Side-chain swaps in a minibinder directed at a DUF2283 protein

The target was a DUF2283 domain-containing protein from Alphaproteobacteria.

Target sequence: MIEFAGKSYEATIGSDLQRDGMYLELADQDQRVVGEIFFSDVDGKMTVTLFQPEVPLEMIEWMIATARVRLPPADTTPG

Starting sequence of the 75-residue minibinder: NPNEPRRTTRVVVPVDPDRYHAFALANREALAKYPGIELTKGNRDGDRATFFLSFLASIDEEYVEDAAREVAAQQ

Folding the sequences together gives this model.
Amino acid sequence: MIEFAGKSYEATIGSDLQRDGMYLELADQDQRVVGEIFFSDVDGKMTVTLFQPEVPLEMIEWMIATARVRLPPADTTPG
Amino acid sequence: NPNEPRRTTRVVVPVDPDRYHAFALANREALAKYPGIELTKGNRDGDRATFFLSFLASIDEEYVEDAAREVAAQQ
Repeated sequence: MIEFAGKSYEATIGSDLQRDGMYLELADQDQRVVGEIFFSDVDGKMTVTLFQPEVPLEMIEWMIATARVRLPPADTTPG
Repeated sequence: NPNEPRRTTRVVVPVDPDRYHAFALANREALAKYPGIELTKGNRDGDRATFFLSFLASIDEEYVEDAAREVAAQQ
């Protein structure tokens, strides 16, 4: 549970096995996804998707910082 | 039948948090022996992961259970 601008969010990190990558996802208290950062195994790039037209700036800052630490794996691709 | 509804089931397993993504990819590979069962994602929660299996609702429940046991057996 993380708070930005007085609202609570749930952060989830996982592997997307259809897109071949990892994601950091924030959902609001109604379990609606508000934002995602995705790290692609294919090209190593990260992308941001926002599902609301307006989000707190501190949410974006937290997501970027967390994604840079947590999404590129310390281990490499399997093998 | 592509018009048939799909179902999702969850399998919670222990994982090494330092090797989570490699483990998730290995689980996808292990499910290759279960055509019709798709491993779509895995949410990491500390030392555990929740894997999501997607399949047509008509698929035999014992077949789905065997696939879930395969994921659960990957340690």

Nothing was measured in the laboratory: all structures and effects were computational predictions.

A22L+A24L gave a far worse predicted binder than the starting design, which remained the baseline, the best design so far. In the binder's first helix, A24 had rested against target L17, while A22 had made no steady contact. The candidate could not be placed reliably on the target. Leucine may have been too bulky at position 24, although the two swaps were not separated.

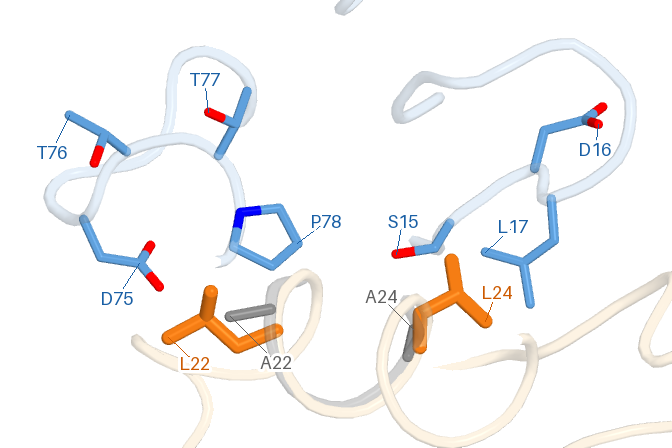
A22L+A24L laid onto the earlier pose near target S15, D16 and L17, with old side chains gray, new ones orange and target residues blue. Each close-up shows one of several predicted models, with close polar atoms joined by dashes; the text follows the consensus of the predictions, so the two can differ.

Against the baseline, L25G+T40L was predicted to bind more weakly and was dropped. Binder L25 had touched target L17, while T40, in the binder's second strand, had paired with the L17 backbone and leaned on target Q18. No dependable pose emerged. Glycine removes a hydrophobic side chain and loosens helices, and leucine favors strands less than threonine does, so either swap could have contributed.

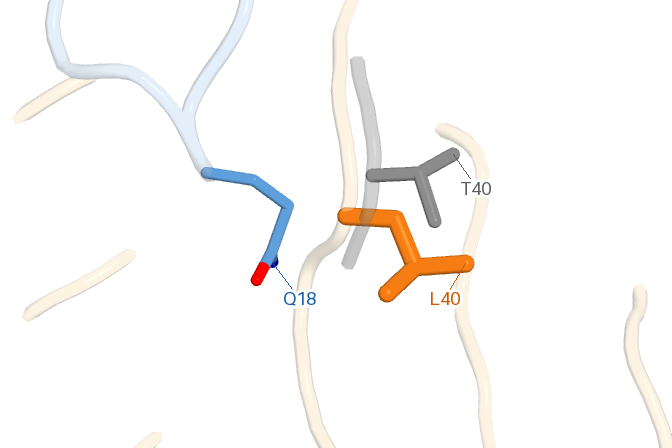
The binder's T40L swap beside target Q18.

Carrying Y20F+R28K, the modelled complex appeared far more stable, and this candidate became the baseline. Binder F20 lay against target G14, S15 and M22, as the tyrosine had, which suggested that the hydroxyl was dispensable. Binder K28 kept arginine's salt bridge to target D20 and its hydrogen bond to the target L17 backbone, and added packing against L17. The gain could not be assigned to either swap alone.

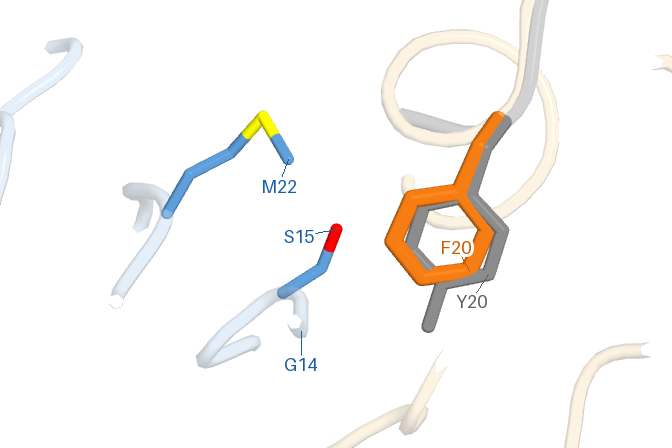
Y20F on the binder, with target G14, S15 and M22.

D18A produced essentially no change in predicted binding, and the baseline stood. Neither aspartate nor alanine at this binder loop position made a lasting contact with the target, which probably explained why the charge mattered so little.

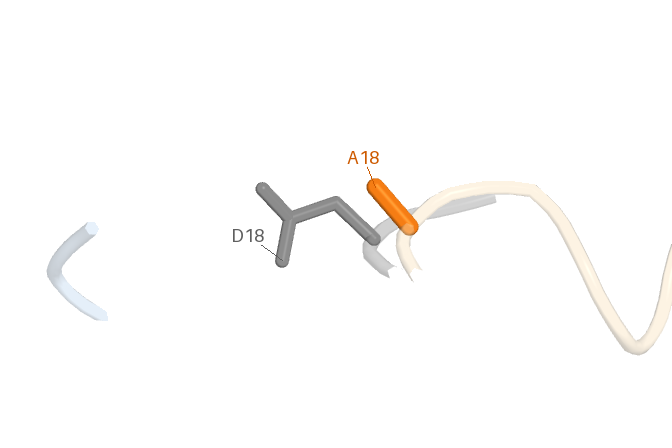
The binder's D18A swap, with no target residue near enough to draw.

Relative to the baseline, K28R+L39I was predicted to bind more strongly, and both swaps were carried forward. Binder R28 made the same contacts with target L17 and D20 as lysine had, and I39 took over leucine's packing against L17. Elsewhere, binder L25 gained contact with L17, while F20 lost contact with target M22. Isoleucine branches close to the backbone and may have suited the strand better.

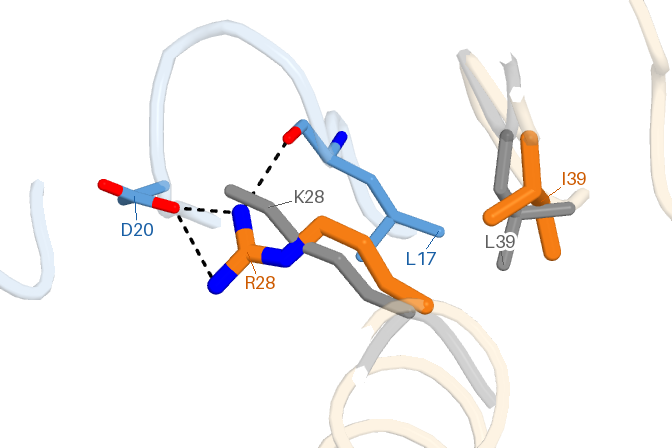
K28R+L39I on the binder, alongside target L17 and D20.

With I39L, the modelled complex appeared less stable than the baseline, so isoleucine stayed. Both residues met target L17, and the leucine candidate even recovered the contact between binder F20 and target M22, so the contacts did not explain the decline. This single reversal did, however, isolate a preference for isoleucine at position 39 in this background.

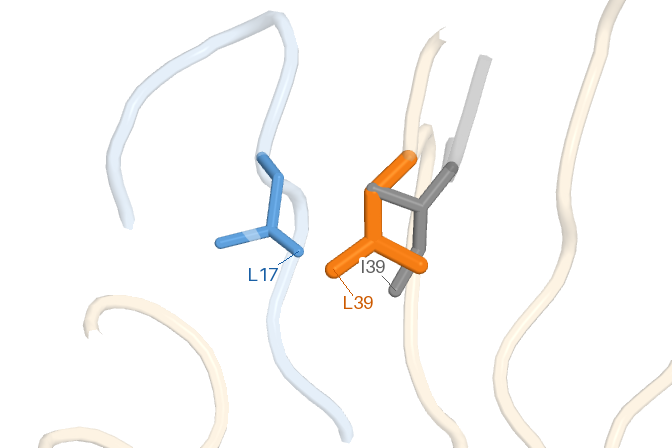
The binder's I39L swap next to target L17.

H21R+L25R made a far worse predicted binder and was set aside. Binder H21 had hydrogen-bonded to target S15 and D41 while nestling against G21, M22 and D41. Arginine there kept the M22 contact, formed a salt bridge with D41 and reached target P73 and the L71 backbone, but gave up S15 and G21. Binder R25 only grazed target L17. The new salt bridge apparently could not offset the loss of histidine's fit, leucine's hydrophobic contact, or both.

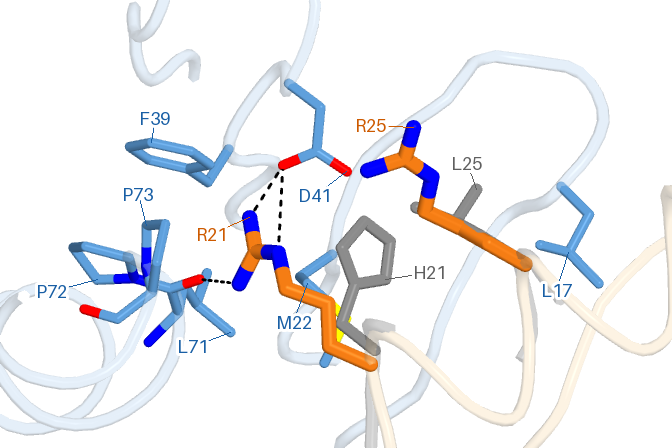
H21R+L25R on the binder, among target residues including L17, M22, D41, L71 and P73.

Compared with the baseline, H21F+K41V was far weaker in predicted binding and was not retained. Binder H21 had bonded to target S15 and D41, and binder K41 had lain against target Y23. The candidate's position was too uncertain for new contacts to be read. Phenylalanine offers a ring without histidine's hydrogen-bonding nitrogens, and valine lacks lysine's reach, so both swaps were plausible causes.

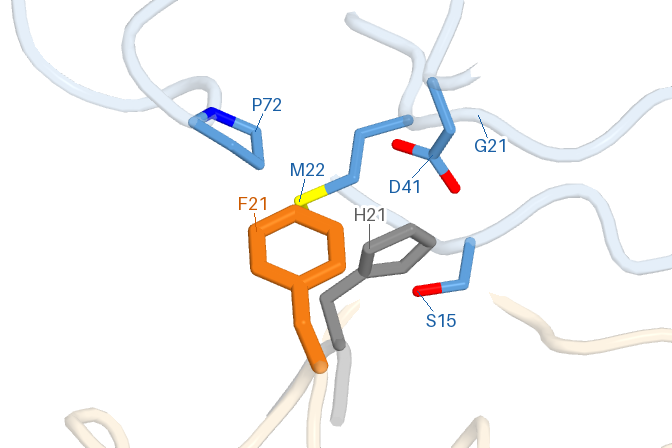
H21F laid onto the earlier pose, with target S15, G21, M22, D41 and P72.

Bearing I39W, the computed complex looked far less stable, leaving the baseline unchanged. Tryptophan still touched target L17, as isoleucine had, but binder L25 no longer did. The large indole ring may have disturbed the way the binder's helix and strand closed around that target leucine.

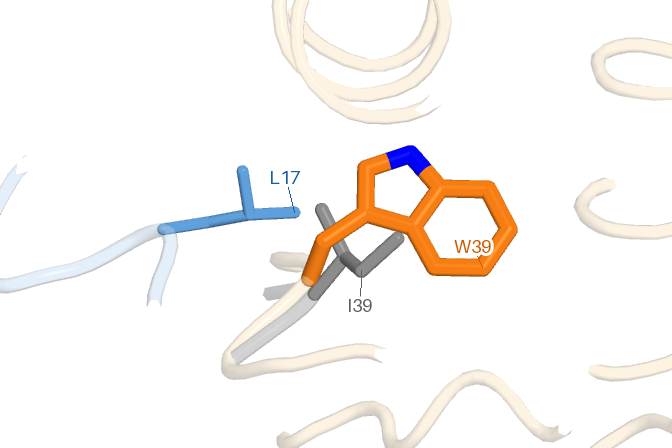
I39W on the binder, shown with target L17.

G42Q yielded a worse predicted binder, and glycine was kept. The backbone hydrogen bond from this position to target S15 survived. Binder F20 gained contact with target M22, while binder L25 lost target L17. Fitting a long side chain into the paired strand may have shifted the binder slightly.

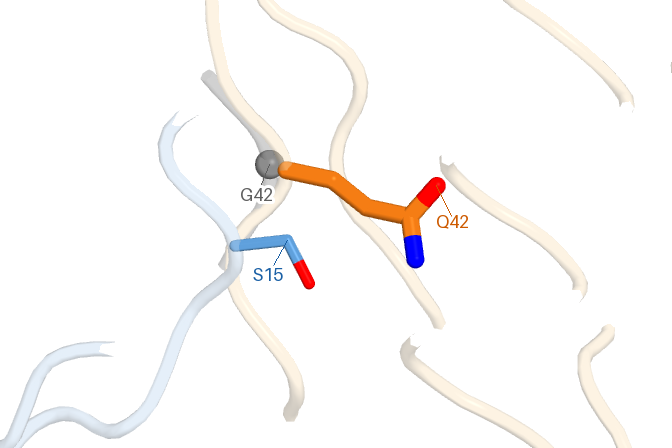
The binder's G42Q swap beside target S15.

Set against the baseline, F20I+R28H was expected to bind more weakly and was discarded. Whereas binder F20 had covered target G14 and S15, isoleucine only brushed S15 and M22. Binder H28 still touched target L17 but lacked the bond to its backbone and the salt bridge to target D20. The hydrogen bond from binder E38 to target Q18 also disappeared. Losing either the flat ring or the long cationic side chain could have been responsible.

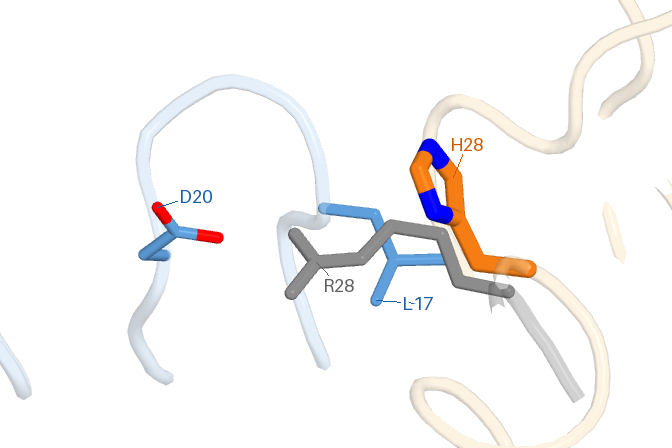
R28H on the binder, with target L17 and D20.

Carrying H21S, the modelled complex appeared far less stable than the baseline, and histidine stayed. No reliable pose was found. This lone swap showed that position 21 mattered in its own right. Serine can form hydrogen bonds, but was probably too short to link target S15 and D41 or to fill the space beside G21 and M22.

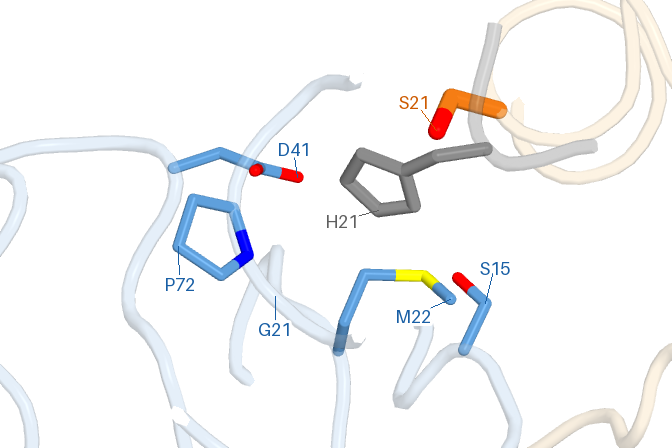
The binder's H21S swap amid target S15, G21, M22, D41 and P72.

R28V resulted in a far worse predicted binder and was not kept. Valine preserved contact with target L17 but could supply neither the hydrogen bond to its backbone nor the salt bridge to target D20. Binder L25 also lost L17, and binder E38 lost its bond to target Q18. Hydrophobic contact alone therefore seemed insufficient where arginine and lysine had both provided length and positive charge.

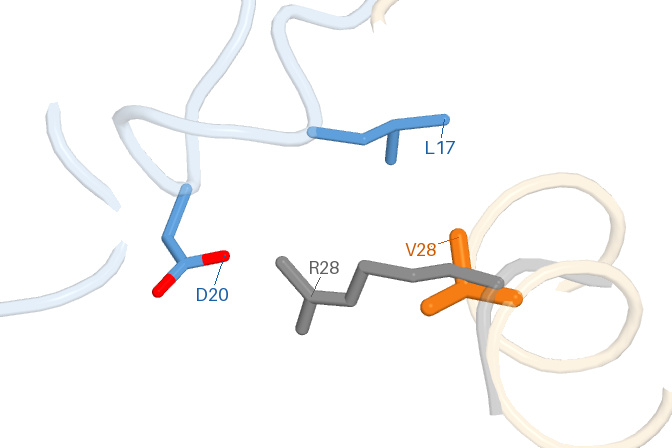
R28V on the binder, near target L17 and D20.

Versus the baseline, A24W was predicted to bind far more weakly, so alanine remained. Its methyl group had sat against target L17, and with tryptophan there the binder had no well-defined placement. Together with the earlier candidate containing A24L, this suggested that the helix approached the target too closely here to admit a large side chain.

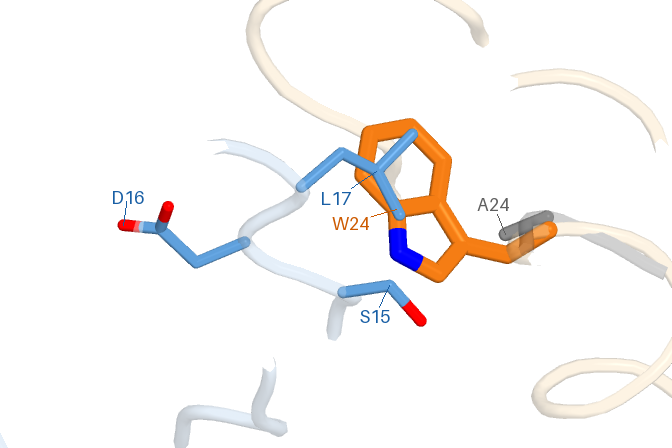
A24W laid onto the earlier pose, beside target S15, D16 and L17.

With H21L+I39L, the computed complex seemed far less stable, and the baseline held. The new contacts could not be established. Leucine at binder position 21 could not reproduce histidine's hydrogen bonds to target S15 and D41. Because I39L alone had cost less and had preserved packing against target L17, the histidine swap probably accounted for the additional loss.

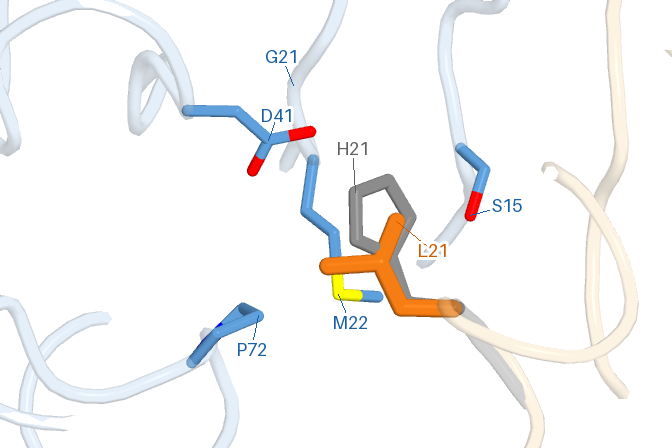
H21L laid onto the earlier pose, among target S15, G21, M22, D41 and P72.

K41R+N43T gave a far worse predicted binder and was dropped. Binder position 41 exchanged packing against target Y23 for a hydrogen bond to it. At position 43, threonine kept asparagine's contact with target T12 but lost its hydrogen bond to Y23. Binder F20 gained contact with target M22. The original arrangement around Y23 may have been the more favorable, but neither swap was tested alone.

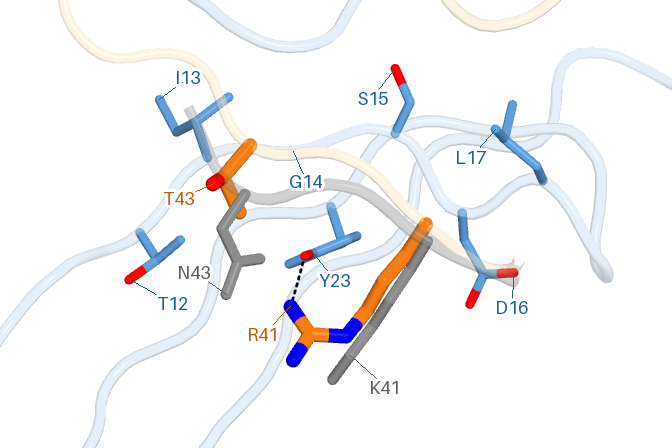
K41R+N43T on the binder, with target T12 through L17 and Y23.

Relative to the baseline, R44L was predicted to bind more strongly, and it became the new baseline. Binder R44 had paired with the backbone of target I13 but held its positive charge close to target R70. Leucine kept the backbone hydrogen bond without that charge, and binder F20 regained target M22. Relief of electrostatic repulsion was the likeliest explanation.

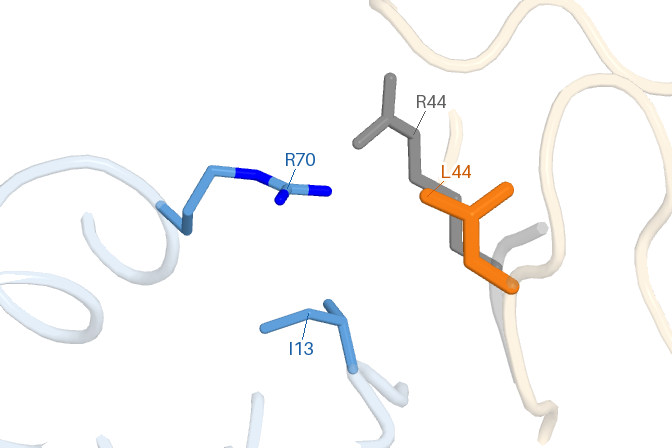
The binder's R44L swap with target I13 and R70.

Carrying I39L+G42A, the modelled complex appeared about as stable as the baseline, which was retained. Binder position 39 still touched target L17, and position 42 kept its backbone bond to target S15. Since I39L had been unfavorable earlier, alanine may have compensated, or the swap may have mattered less alongside L44. The contacts did not distinguish these possibilities.

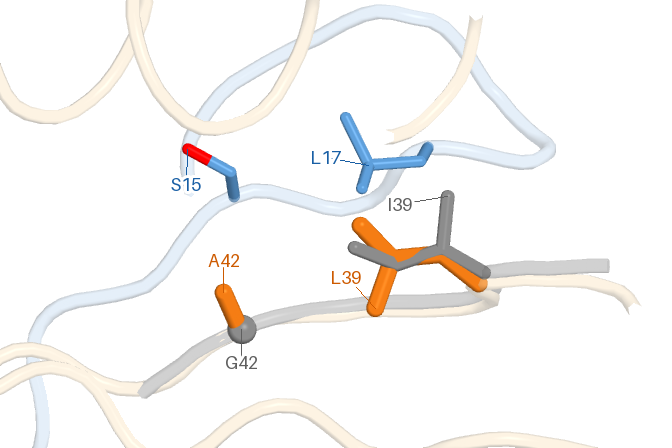
I39L+G42A on the binder, beside target S15 and L17.

R28L+L44V made a far worse predicted binder and was not adopted. Binder L28 touched target L17 but lost the bond to its backbone and the salt bridge to target D20, and binder L25 lost L17 as well. Binder V44 kept the backbone bond to target I13 and added packing against it. The resemblance to R28V pointed to position 28, although L44V was not isolated.

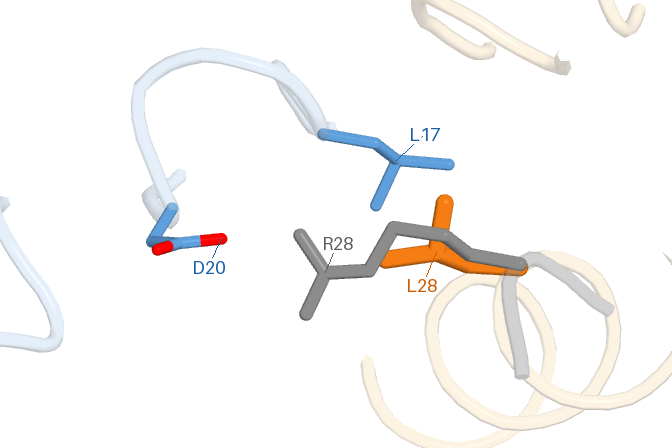
R28L on the binder, shown with target L17 and D20.

The best design overall was thus the R44L candidate, which differed from the start by Y20F+L39I+R44L. It was predicted to bind far better than the starting design, and its interface was modelled with confidence.

Final sequence: NPNEPRRTTRVVVPVDPDRFHAFALANREALAKYPGIEITKGNLDGDRATFFLSFLASIDEEYVEDAAREVAAQQ

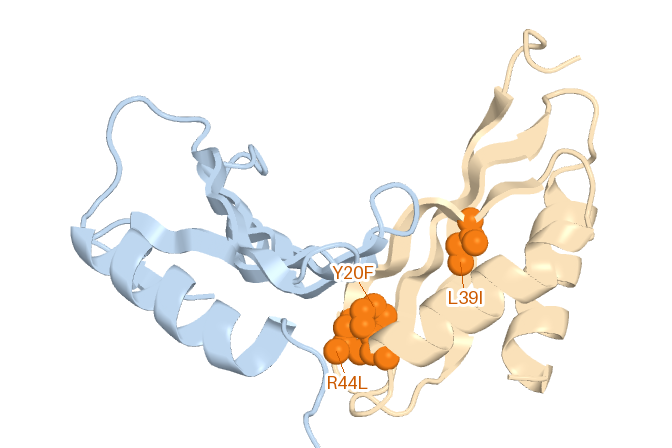
The whole final complex, with the target pale blue, the binder pale orange and the side chains that differ from the start as orange spheres.

Taken together, the predictions favored a binder that surrounded target L17 with modestly sized hydrophobic side chains: a small A24 and a leucine at 25 from the helix, and I39 from the strand. The helix also supplied an aromatic F20 over target G14, S15 and M22, a histidine at 21 linking target S15 and D41, and a long cationic residue at 28, arginine or lysine, reaching target D20 and the L17 backbone.

Along the strand, the favored design paired the backbones of binder T40, G42 and L44 with target L17, S15 and I13, respectively. Binder E38 bonded to target Q18, and binder K41 and N43 engaged target Y23. Position 42 appeared best kept small, and an uncharged leucine suited position 44. The predictions argued against bulk at binder positions 24, 39 and 42, replacing H21, removing the positive charge at 28, and placing a positive charge beside target R70.